# Mutating a minibinder against a Flavobacteriales tissue inhibitor of metalloproteinase

The target was a tissue inhibitor of metalloproteinase from Flavobacteriales.

Target sequence: MKNTFLKKILLLKMMLISFNSFACDCECHGDCSFSQISSGMEFVALVKVIEYSDYLDQEIIGYDKKMPFSMTVEIIKKYKGTESRKRIRIWGDDGAQCRPYITEFEVGKYYLIAPTLIKENSELGKKDDYDFFFCWTDYLIVDYNKGIAYGEYSKRKNKIALKEFESGIKK

Starting binder: SEEDRKTLITLLRSLIRAYRLYMRKYNEYLKMDPGSPEGKRLKKMLEMMAAMLRAMIKLFMEMVKEFKAMQ

This is the structural model for those sequences.
């Protein structure tokens, strides 16, 4: 029956989502907060999301449009690293990667980021672009008007003023 | 229907990716001491992943059979 078939589609989709969580081993025994992760990264910046790109050809569970696989962000302020481009591309999840989906990021919004450099071309992204690992806090949501970044900044702080973050970095 | 066929193709691609993720974790396990705490935990995870993969494949094969019957 059509109703049984549709129920099985939903069930299989939910099982695939759960399977992804097993495969990424998100056990974090140490400090995986933004302050710790960013101190270990080579690149840290305040960015604005400009556009989504590189849309996936296939339907993704729980999303009724084509899923973007990457986004272009503009570097508003660089705190750490040697990145010289004004705009960079960040690659997301396609349902089988340990990355946040690009739709977790809103076009026109600001983020404090500590992403990982992609070292070589693959079907999952281009050399010299970036990605995230969803088991770490490697980005924070920024209210640009208030100058505050929100999320797990440290074990004790769920936000930090950008001014305070900048003072700690001495840039 | 054509939309149902496209859905099955998408799900098959997702299953192939799930298998790739399982194989990645299995290869990590092969590099470990199976008696270590880490090895024992990974072995338990792999057993759960394998059981889930088998269930997903069985479910997918039932869906293919039902799709053919609707034709």
């Amino acid at each position: 029956m059509k109703n049984t078939f549709l129920k099985k589609i939903l069930l299989l989709k939910m099982m695939l989502i759960s399977f992804n969580s097993f495969a990424c081993d998100c056990e974090c025994h140490g400090d995986c907060s933004f302050s710790q992760i960013s101190s270990g990264m080579e690149f840290v910046a305040l960015v604005k999301v400009i556009e989504y790109s590189d849309y996936l050809d296939q339907e993704i569970i729980g999303y009724d449009k084509k899923m973007p696989f990457s986004m272009t962000v503009e570097i508003i302020k660089k705190y750490k690293g040697t990145e010289s481009r004004k705009r960079i591309r960040i690659w997301g999840d396609d349902g089988a990667q340990c990355r946040p989906y690009i739709t977790e990021f809103e076009v026109g919004k600001y983020y404090l980021i500590a992403p990982t450099l992609i070292k070589e071309n693959s079907e999952l992204g281009k050399k010299d672009d970036y990605d995230f690992f969803f088991c770490w806090t490697d980005y924070l949501i920024v209210d640009y008007n208030k100058g505050i970044a929100y999320g797990e900044y440290s074990k004790r702080k769920n936000k930090i003023a950008l001014k305070e973050f900048e003072s700690g970095i001495k840039k | 229907s054509e939309e149902d066929r496209k859905t099955l193709i998408t799900l098959l691609r997702s299953l192939i990716r799930a298998y790739r993720l399982y194989m990645r974790k299995y290869n990590e396990y092969l590099k470990m001491d199976p008696g270590s705490p880490e090895g024992k935990r990974l072995k338990k995870m792999l057993e759960m992943m394998a059981a889930m993969l088998r269930a997903m494949i069985k479910l997918f094969m039932e869906m293919v059979k039902e799709f053919k019957a609707m034709q």

All structures here were computed, and the binding outcomes are predictions drawn from them, not measurements.

## Trial 1: Met48 to Ile and Met52 to Ser

Mutating Met48 to Ile and Met52 to Ser, in the binder's second helix, left predicted affinity lower. Ile48 sat more snugly against target Phe22, but Ser52 lost methionine's contact with that ring and kept only target Phe19. A small polar side chain was probably poor cover for this aromatic patch.

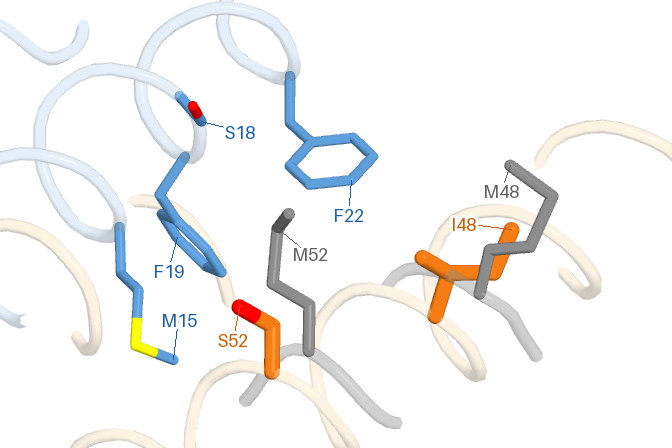
Met52 to Ser and Met48 to Ile near target Phe19 and Phe22, with old side chains gray, new ones orange and target residues blue. Here and below, any dashes link polar atoms that lie close in one sampled model; the text follows the consensus of the predictions, so the two can differ.

## Trial 2: Leu21 to Phe and Met49 to Phe

The computed effect of Leu21 to Phe with Met49 to Phe was unfavorable for binding. On the first helix, Phe21 spread beyond leucine's partner, target Ala23, to Phe19, Cys24 and the Ala96 to Cys98 loop. Phe49 kept methionine's partners, and binder Ile16 and Arg20 gained loop contacts. The broader interface did not explain the loss.

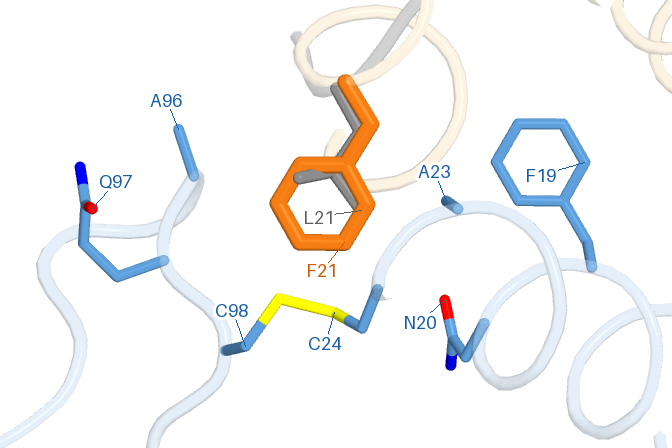
Leu21 to Phe near target Phe19, Ala23 and Ala96, with the old binder laid onto the new pose.

## Trial 3: Met52 to Ile and Met56 to Asn

Modeled engagement of the target waned with Met52 to Ile and Met56 to Asn. Ile52 still lay against target Phe19 and Phe22. Met56, however, had spanned target Leu12, Met15, Leu16 and Phe19, and Asn56 reached only Met15. A short amide likely suited this greasy helix face poorly.

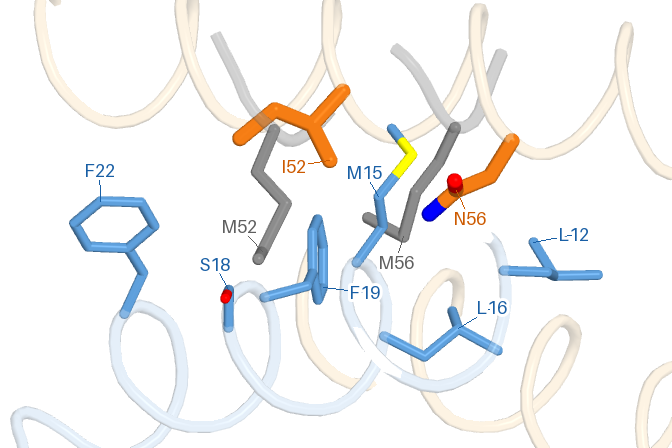
Met56 to Asn and Met52 to Ile facing target Leu12, Met15, Leu16, Phe19 and Phe22.

## Trial 4: Ala18 to Leu and Tyr22 to Leu

With Ala18 to Leu and Tyr22 to Leu in its first helix, the binder was predicted to bind far worse. Ala18 had nestled against target Phe19, which Tyr22 only grazed. The variant could not be placed reliably on the target, so crowding by the larger Leu18 is only a possible explanation.

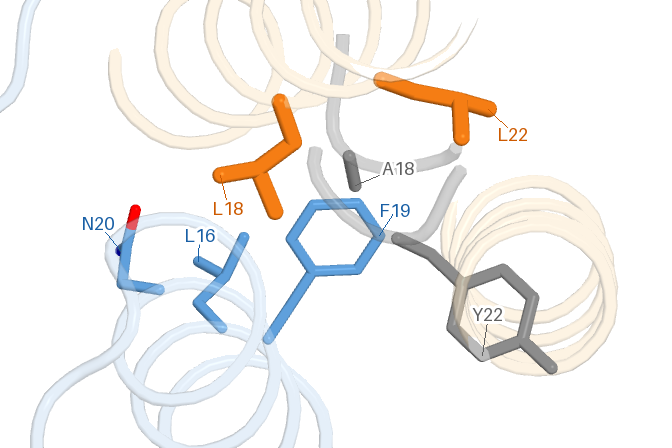
Ala18 to Leu and Tyr22 to Leu with target Leu16, Phe19 and Asn20.

## Trial 5: Leu21 to Met and Glu66 to Thr

In predicted binding, Leu21 to Met with Glu66 to Thr was about level with the running best. Position 21 traded target Ala23 for Ala96. Thr66 replaced a salt bridge to target Lys8 with a hydrogen bond and also leaned on target Phe5. Gains and losses may have canceled, and the starting design stayed.

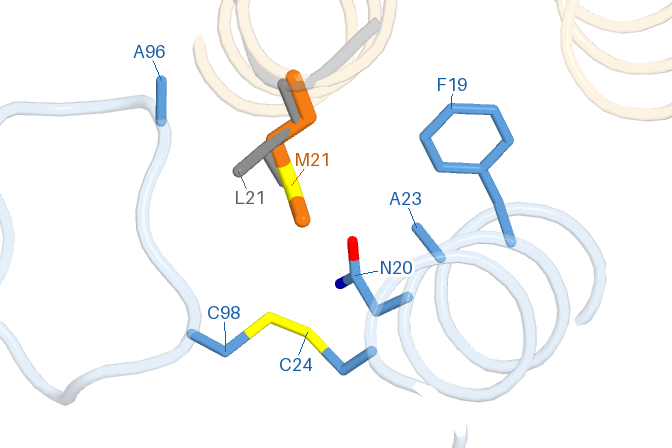
Leu21 to Met near target Ala23 and Ala96, with the old binder overlaid on the new pose.

## Trial 6: Leu11 to Val and Arg13 to Lys

Leu11 to Val with Arg13 to Lys registered as a predicted affinity loss. Val11 still met target Leu12, while Lys13 brushed target Gln58 where arginine had made no lasting contact. The shorter valine may have filled its space less well, but the contacts offered no clear cause.

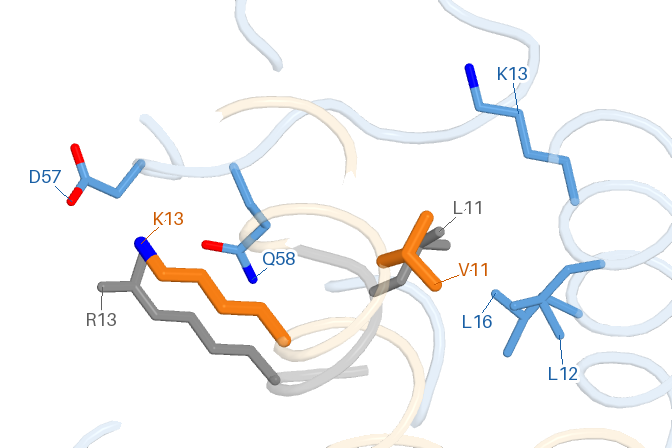
Arg13 to Lys and Leu11 to Val near target Leu12 and Gln58.

## Trial 7: Met52 to Trp and Leu53 to Val

Met52 to Trp with Leu53 to Val seemed to leave computed affinity about where it was. Trp52 kept target Phe19 and Phe22, added Ser18 and hydrogen-bonded to the target's Met15 backbone. Val53 met target Phe19 more fully than leucine had. The patch apparently had room for a large ring, but the pair was not kept.

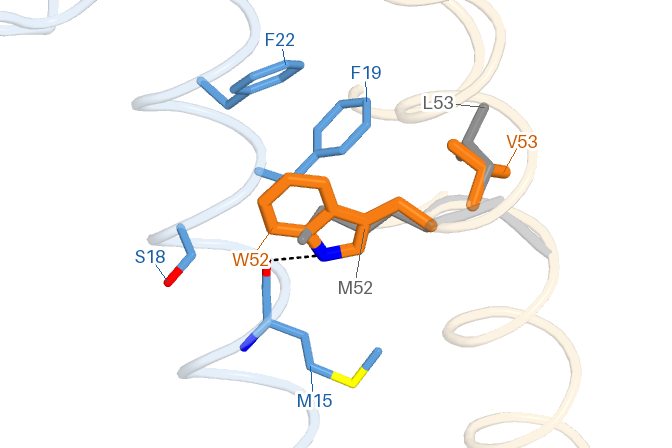
Met52 to Trp and Leu53 to Val near target Met15, Phe19 and Phe22, with the old binder laid onto the new pose.

## Trial 8: Leu15 to Met and Ala55 to Pro

The predicted effect of Leu15 to Met with Ala55 to Pro was strongly unfavorable. The original residues had only skimmed target Leu16 and Met15, respectively, and the variant gave no trustworthy bound structure. Proline lacks the backbone hydrogen that helices rely on, so it plausibly disrupted the binder's second helix.

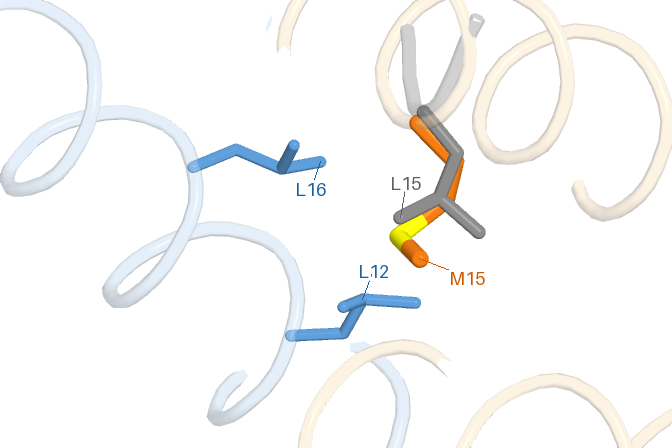
Leu15 to Met near target Leu12 and Leu16, with the variant laid onto the earlier design's pose.

## Trial 9: Arg17 to Lys and Phe60 to Ile

Predicted engagement weakened with Arg17 to Lys and Phe60 to Ile. Lys17, like arginine, hovered at the edge of the target's loops near Asp94, and Ile60 kept the contact with target Leu12. Binder Arg41 even gained salt bridges to target Asp25 and Glu27, leaving the decline unexplained.

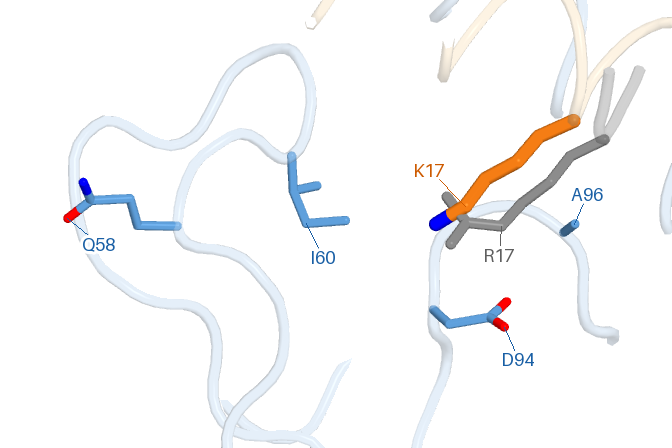
Arg17 to Lys near target Ile60, Asp94 and Ala96.

## Trial 10: Arg13 to Asn and Met49 to Leu

With Arg13 to Asn and Met49 to Leu in place, the binder was expected to bind better, and it became the running best. Arg13 had lacked a stable partner, whereas Asn13 rested on target Ile61 and hydrogen-bonded to its backbone. Leu49 kept target Phe19 and Ala23 but released Phe22. The compact amide may have helped anchor the loop, though neither mutation was tested alone.

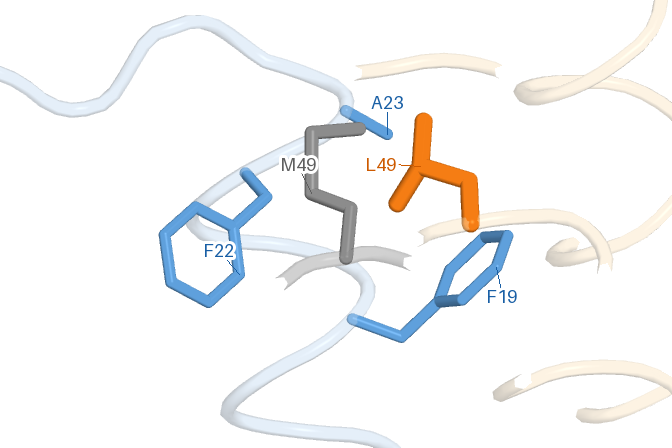
Met49 to Leu beside target Phe19, Phe22 and Ala23.

## Trial 11: Ser14 to Asn and Leu49 to Met

In modeled binding, Ser14 to Asn with Leu49 to Met was a step backward from the running best. Position 14 stayed on target Leu16 and position 49 on target Phe19 and Ala23, while binder Met45 lost target Phe22. This fit a preference for leucine at 49, but the bulkier Asn14 could equally have been responsible.

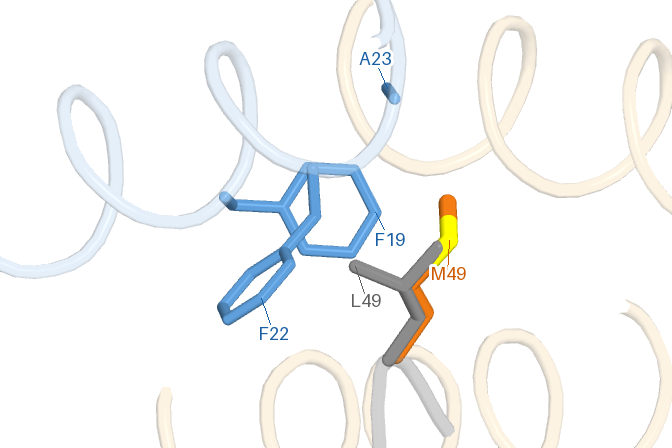
Leu49 to Met beside target Phe19, Phe22 and Ala23.

## Trial 12: Leu21 to Gln and Glu66 to Asp

Leu21 to Gln with Glu66 to Asp registered as a predicted affinity gain, and both were carried forward. Leu21 had offered only nonpolar contact with target Ala23 and Ala96. Gln21 kept Ala96 and hydrogen-bonded to the target's Gln97 backbone, while Asp66 preserved the salt bridge to target Lys8. Binder Arg17 and Arg24 also gained backbone bonds, suggesting that this region rewarded polar partners for its exposed main chain.

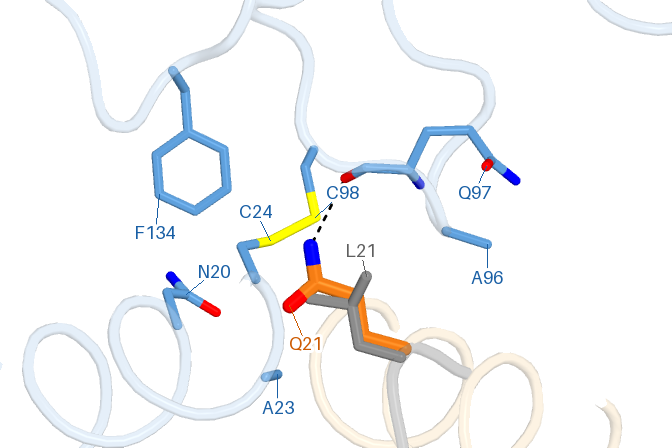
Leu21 to Gln near target Ala23, Ala96 and Gln97.

## Trial 13: Ala18 to Ser and Lys25 to Arg

Ala18 to Ser with Lys25 to Arg left predicted affinity higher, giving a new running best. Ser18 stayed against target Phe19, and Arg25 kept the salt bridge to target Asp25 while dropping Ala23. Serine is small and arginine pairs well with carboxylates, but other contacts were lost too, so the source of the gain was unclear.

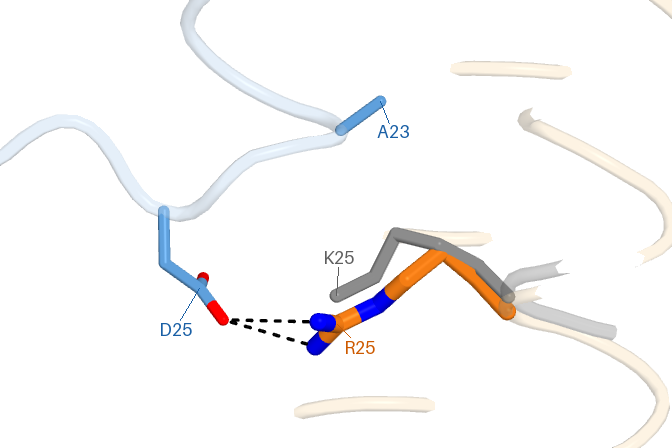
Lys25 to Arg beside target Ala23 and Asp25.

## Trial 14: Arg20 to Met and Met70 to Arg

The modeled effect of Arg20 to Met with Met70 to Arg was unfavorable for binding. Met20 held target Ala96 but lost Gly95. Arg70 only grazed target Phe5, where methionine had packed, and binder Phe67 lost that ring as well. A positive charge near target Lys2 may have unsettled this hydrophobic cluster.

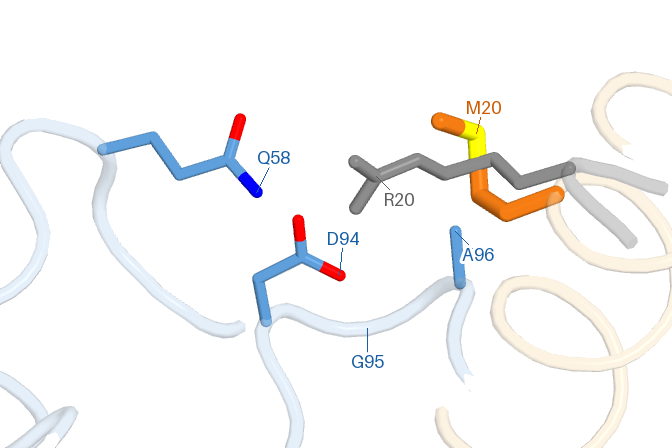
Arg20 to Met near target Gly95 and Ala96.

## Trial 15: Leu8 to Val and Gln21 to Val

Computed engagement fell with Leu8 to Val and Gln21 to Val. Val8 still touched target Phe5. Val21 kept target Ala96 but lost Ala23 and the Gln97 backbone bond, which its side chain cannot form. Binder Arg17 also lost its bond to target Arg99, and binder Glu62 its salt bridge to target Lys8, so a thinner polar network probably contributed.

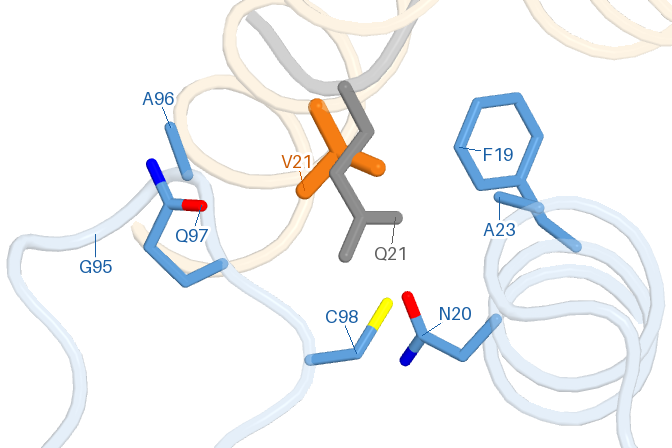
Gln21 to Val near target Ala23, Ala96 and Gln97.

## Trial 16: Arg17 to Lys and Arg24 to Gln

With Arg17 to Lys and Arg24 to Gln, the binder was predicted to bind far worse. In the running best, Arg17 formed a salt bridge with target Asp93, lay against Gly95 and Tyr101, and bonded to the Gln97 and Arg99 backbones. Lys17 kept the salt bridge but lost Tyr101 and Arg99, and Gln24 gave up arginine's bond to the target's Ala96 backbone. Binder Arg20 and Gln21 lost loop contacts too. Arginine's flat, branched tip likely offered more than charge.

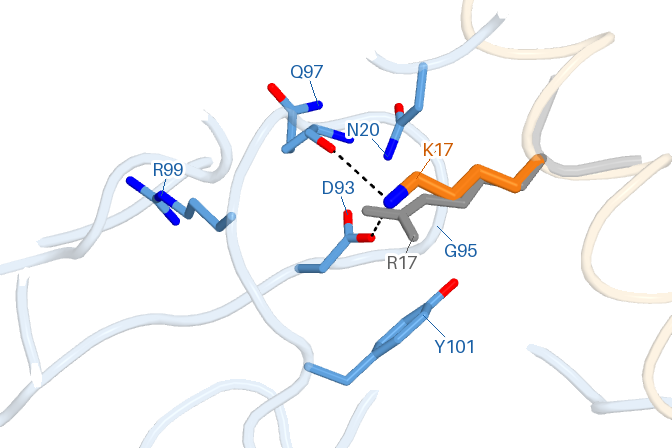
Arg17 to Lys among target Asp93, Gln97, Arg99 and Tyr101.

## Trial 17: Arg17 to Asp and Arg24 to Lys

In predicted binding, Arg17 to Asp with Arg24 to Lys was a large step backward. Asp17 touched target Gly95 and hydrogen-bonded to Tyr101, but lost the salt bridge and backbone bonds, and binder Arg20 and Gln21 again shed loop contacts. Lys24 kept the bond to target Ala96 and added one to Gln97, making a negative charge near target Asp93 the likelier culprit.

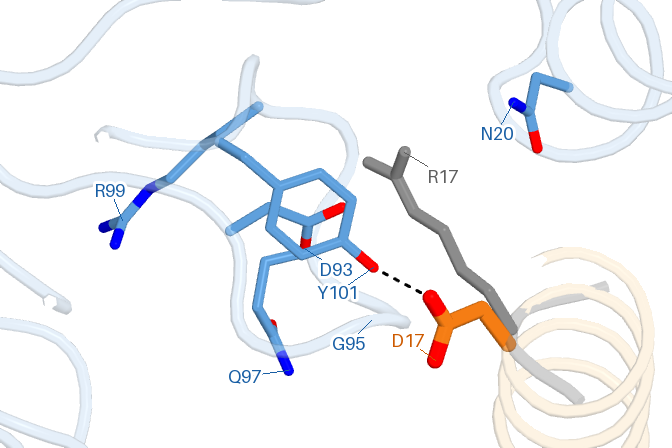
Arg17 to Asp among target Asp93, Gly95 and Tyr101.

## Trial 18: Asp4 to Tyr and Leu15 to Met

Asp4 to Tyr with Leu15 to Met registered as roughly neutral for predicted affinity and was not kept. Tyr4 stayed on target Phe5 but lost the salt bridge to Lys2. Met15 settled against target Leu12, perhaps compensating, where leucine had only skimmed Leu16. Its tolerance here also pointed toward proline as the problem in trial 8.

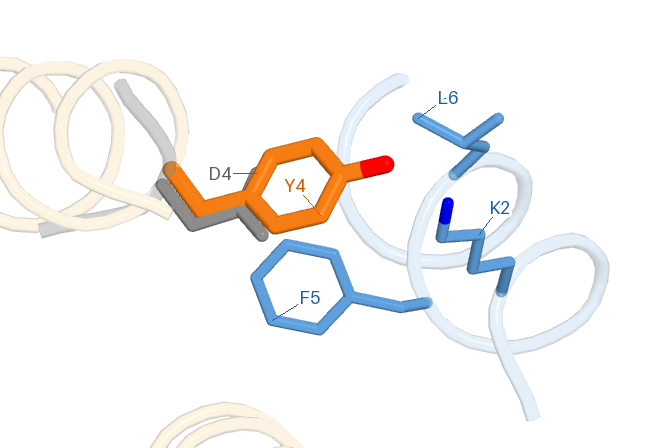
Asp4 to Tyr near target Lys2, Phe5 and Leu6.

## The overall best design

The best design came from trial 13 and was predicted to bind far better than the start. It carried Arg13 to Asn, Ala18 to Ser, Leu21 to Gln, Lys25 to Arg, Met49 to Leu and Glu66 to Asp, and its interface was modeled with confidence.

Final binder: SEEDRKTLITLLNSLIRSYRQYMRRYNEYLKMDPGSPEGKRLKKMLEMLAAMLRAMIKLFMEMVKDFKAMQ

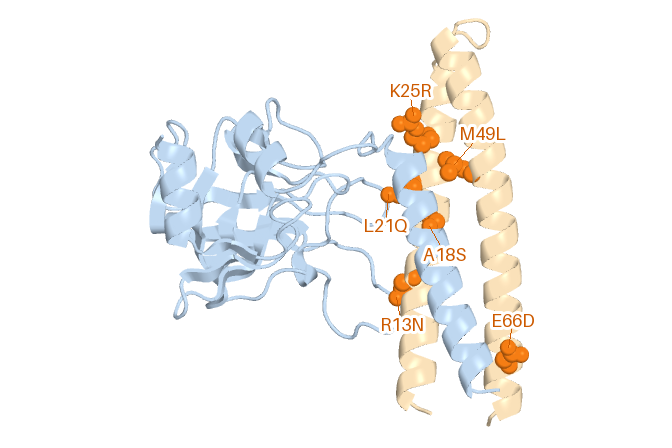
The whole final complex, with the target pale blue, the binder pale orange and the mutated side chains as orange spheres.

## What this target wants from a binder

The predictions favored hydrophobic cover along the target's helix from Phe5 to Ala23. Binder Leu8, Phe67 and Met70 surrounded target Phe5, while binder Leu11, Met56, Leu59, Phe60 and Met63 gathered around target Leu12. Binder Met48, Leu49 and Met52 covered the patch formed by target Phe19 and Phe22. Salt bridges flanked this strip, with acidic binder residues at 62 and 66 facing target Lys8 and arginine at 25 facing target Asp25.

At the target's loops, the predictions favored side chains that hydrogen-bond to backbone: binder Asn13, Gln21, Arg24 and especially Arg17, which also paired with target Asp93.

Because mutations came in pairs, single-position rules remain inferences. The predictions favored keeping binder position 18 small, and avoiding proline within the second helix, short polar residues at 52 and 56, arginine at 70, and lysine or aspartate at 17. Extra contact from a larger side chain did not reliably improve predicted binding.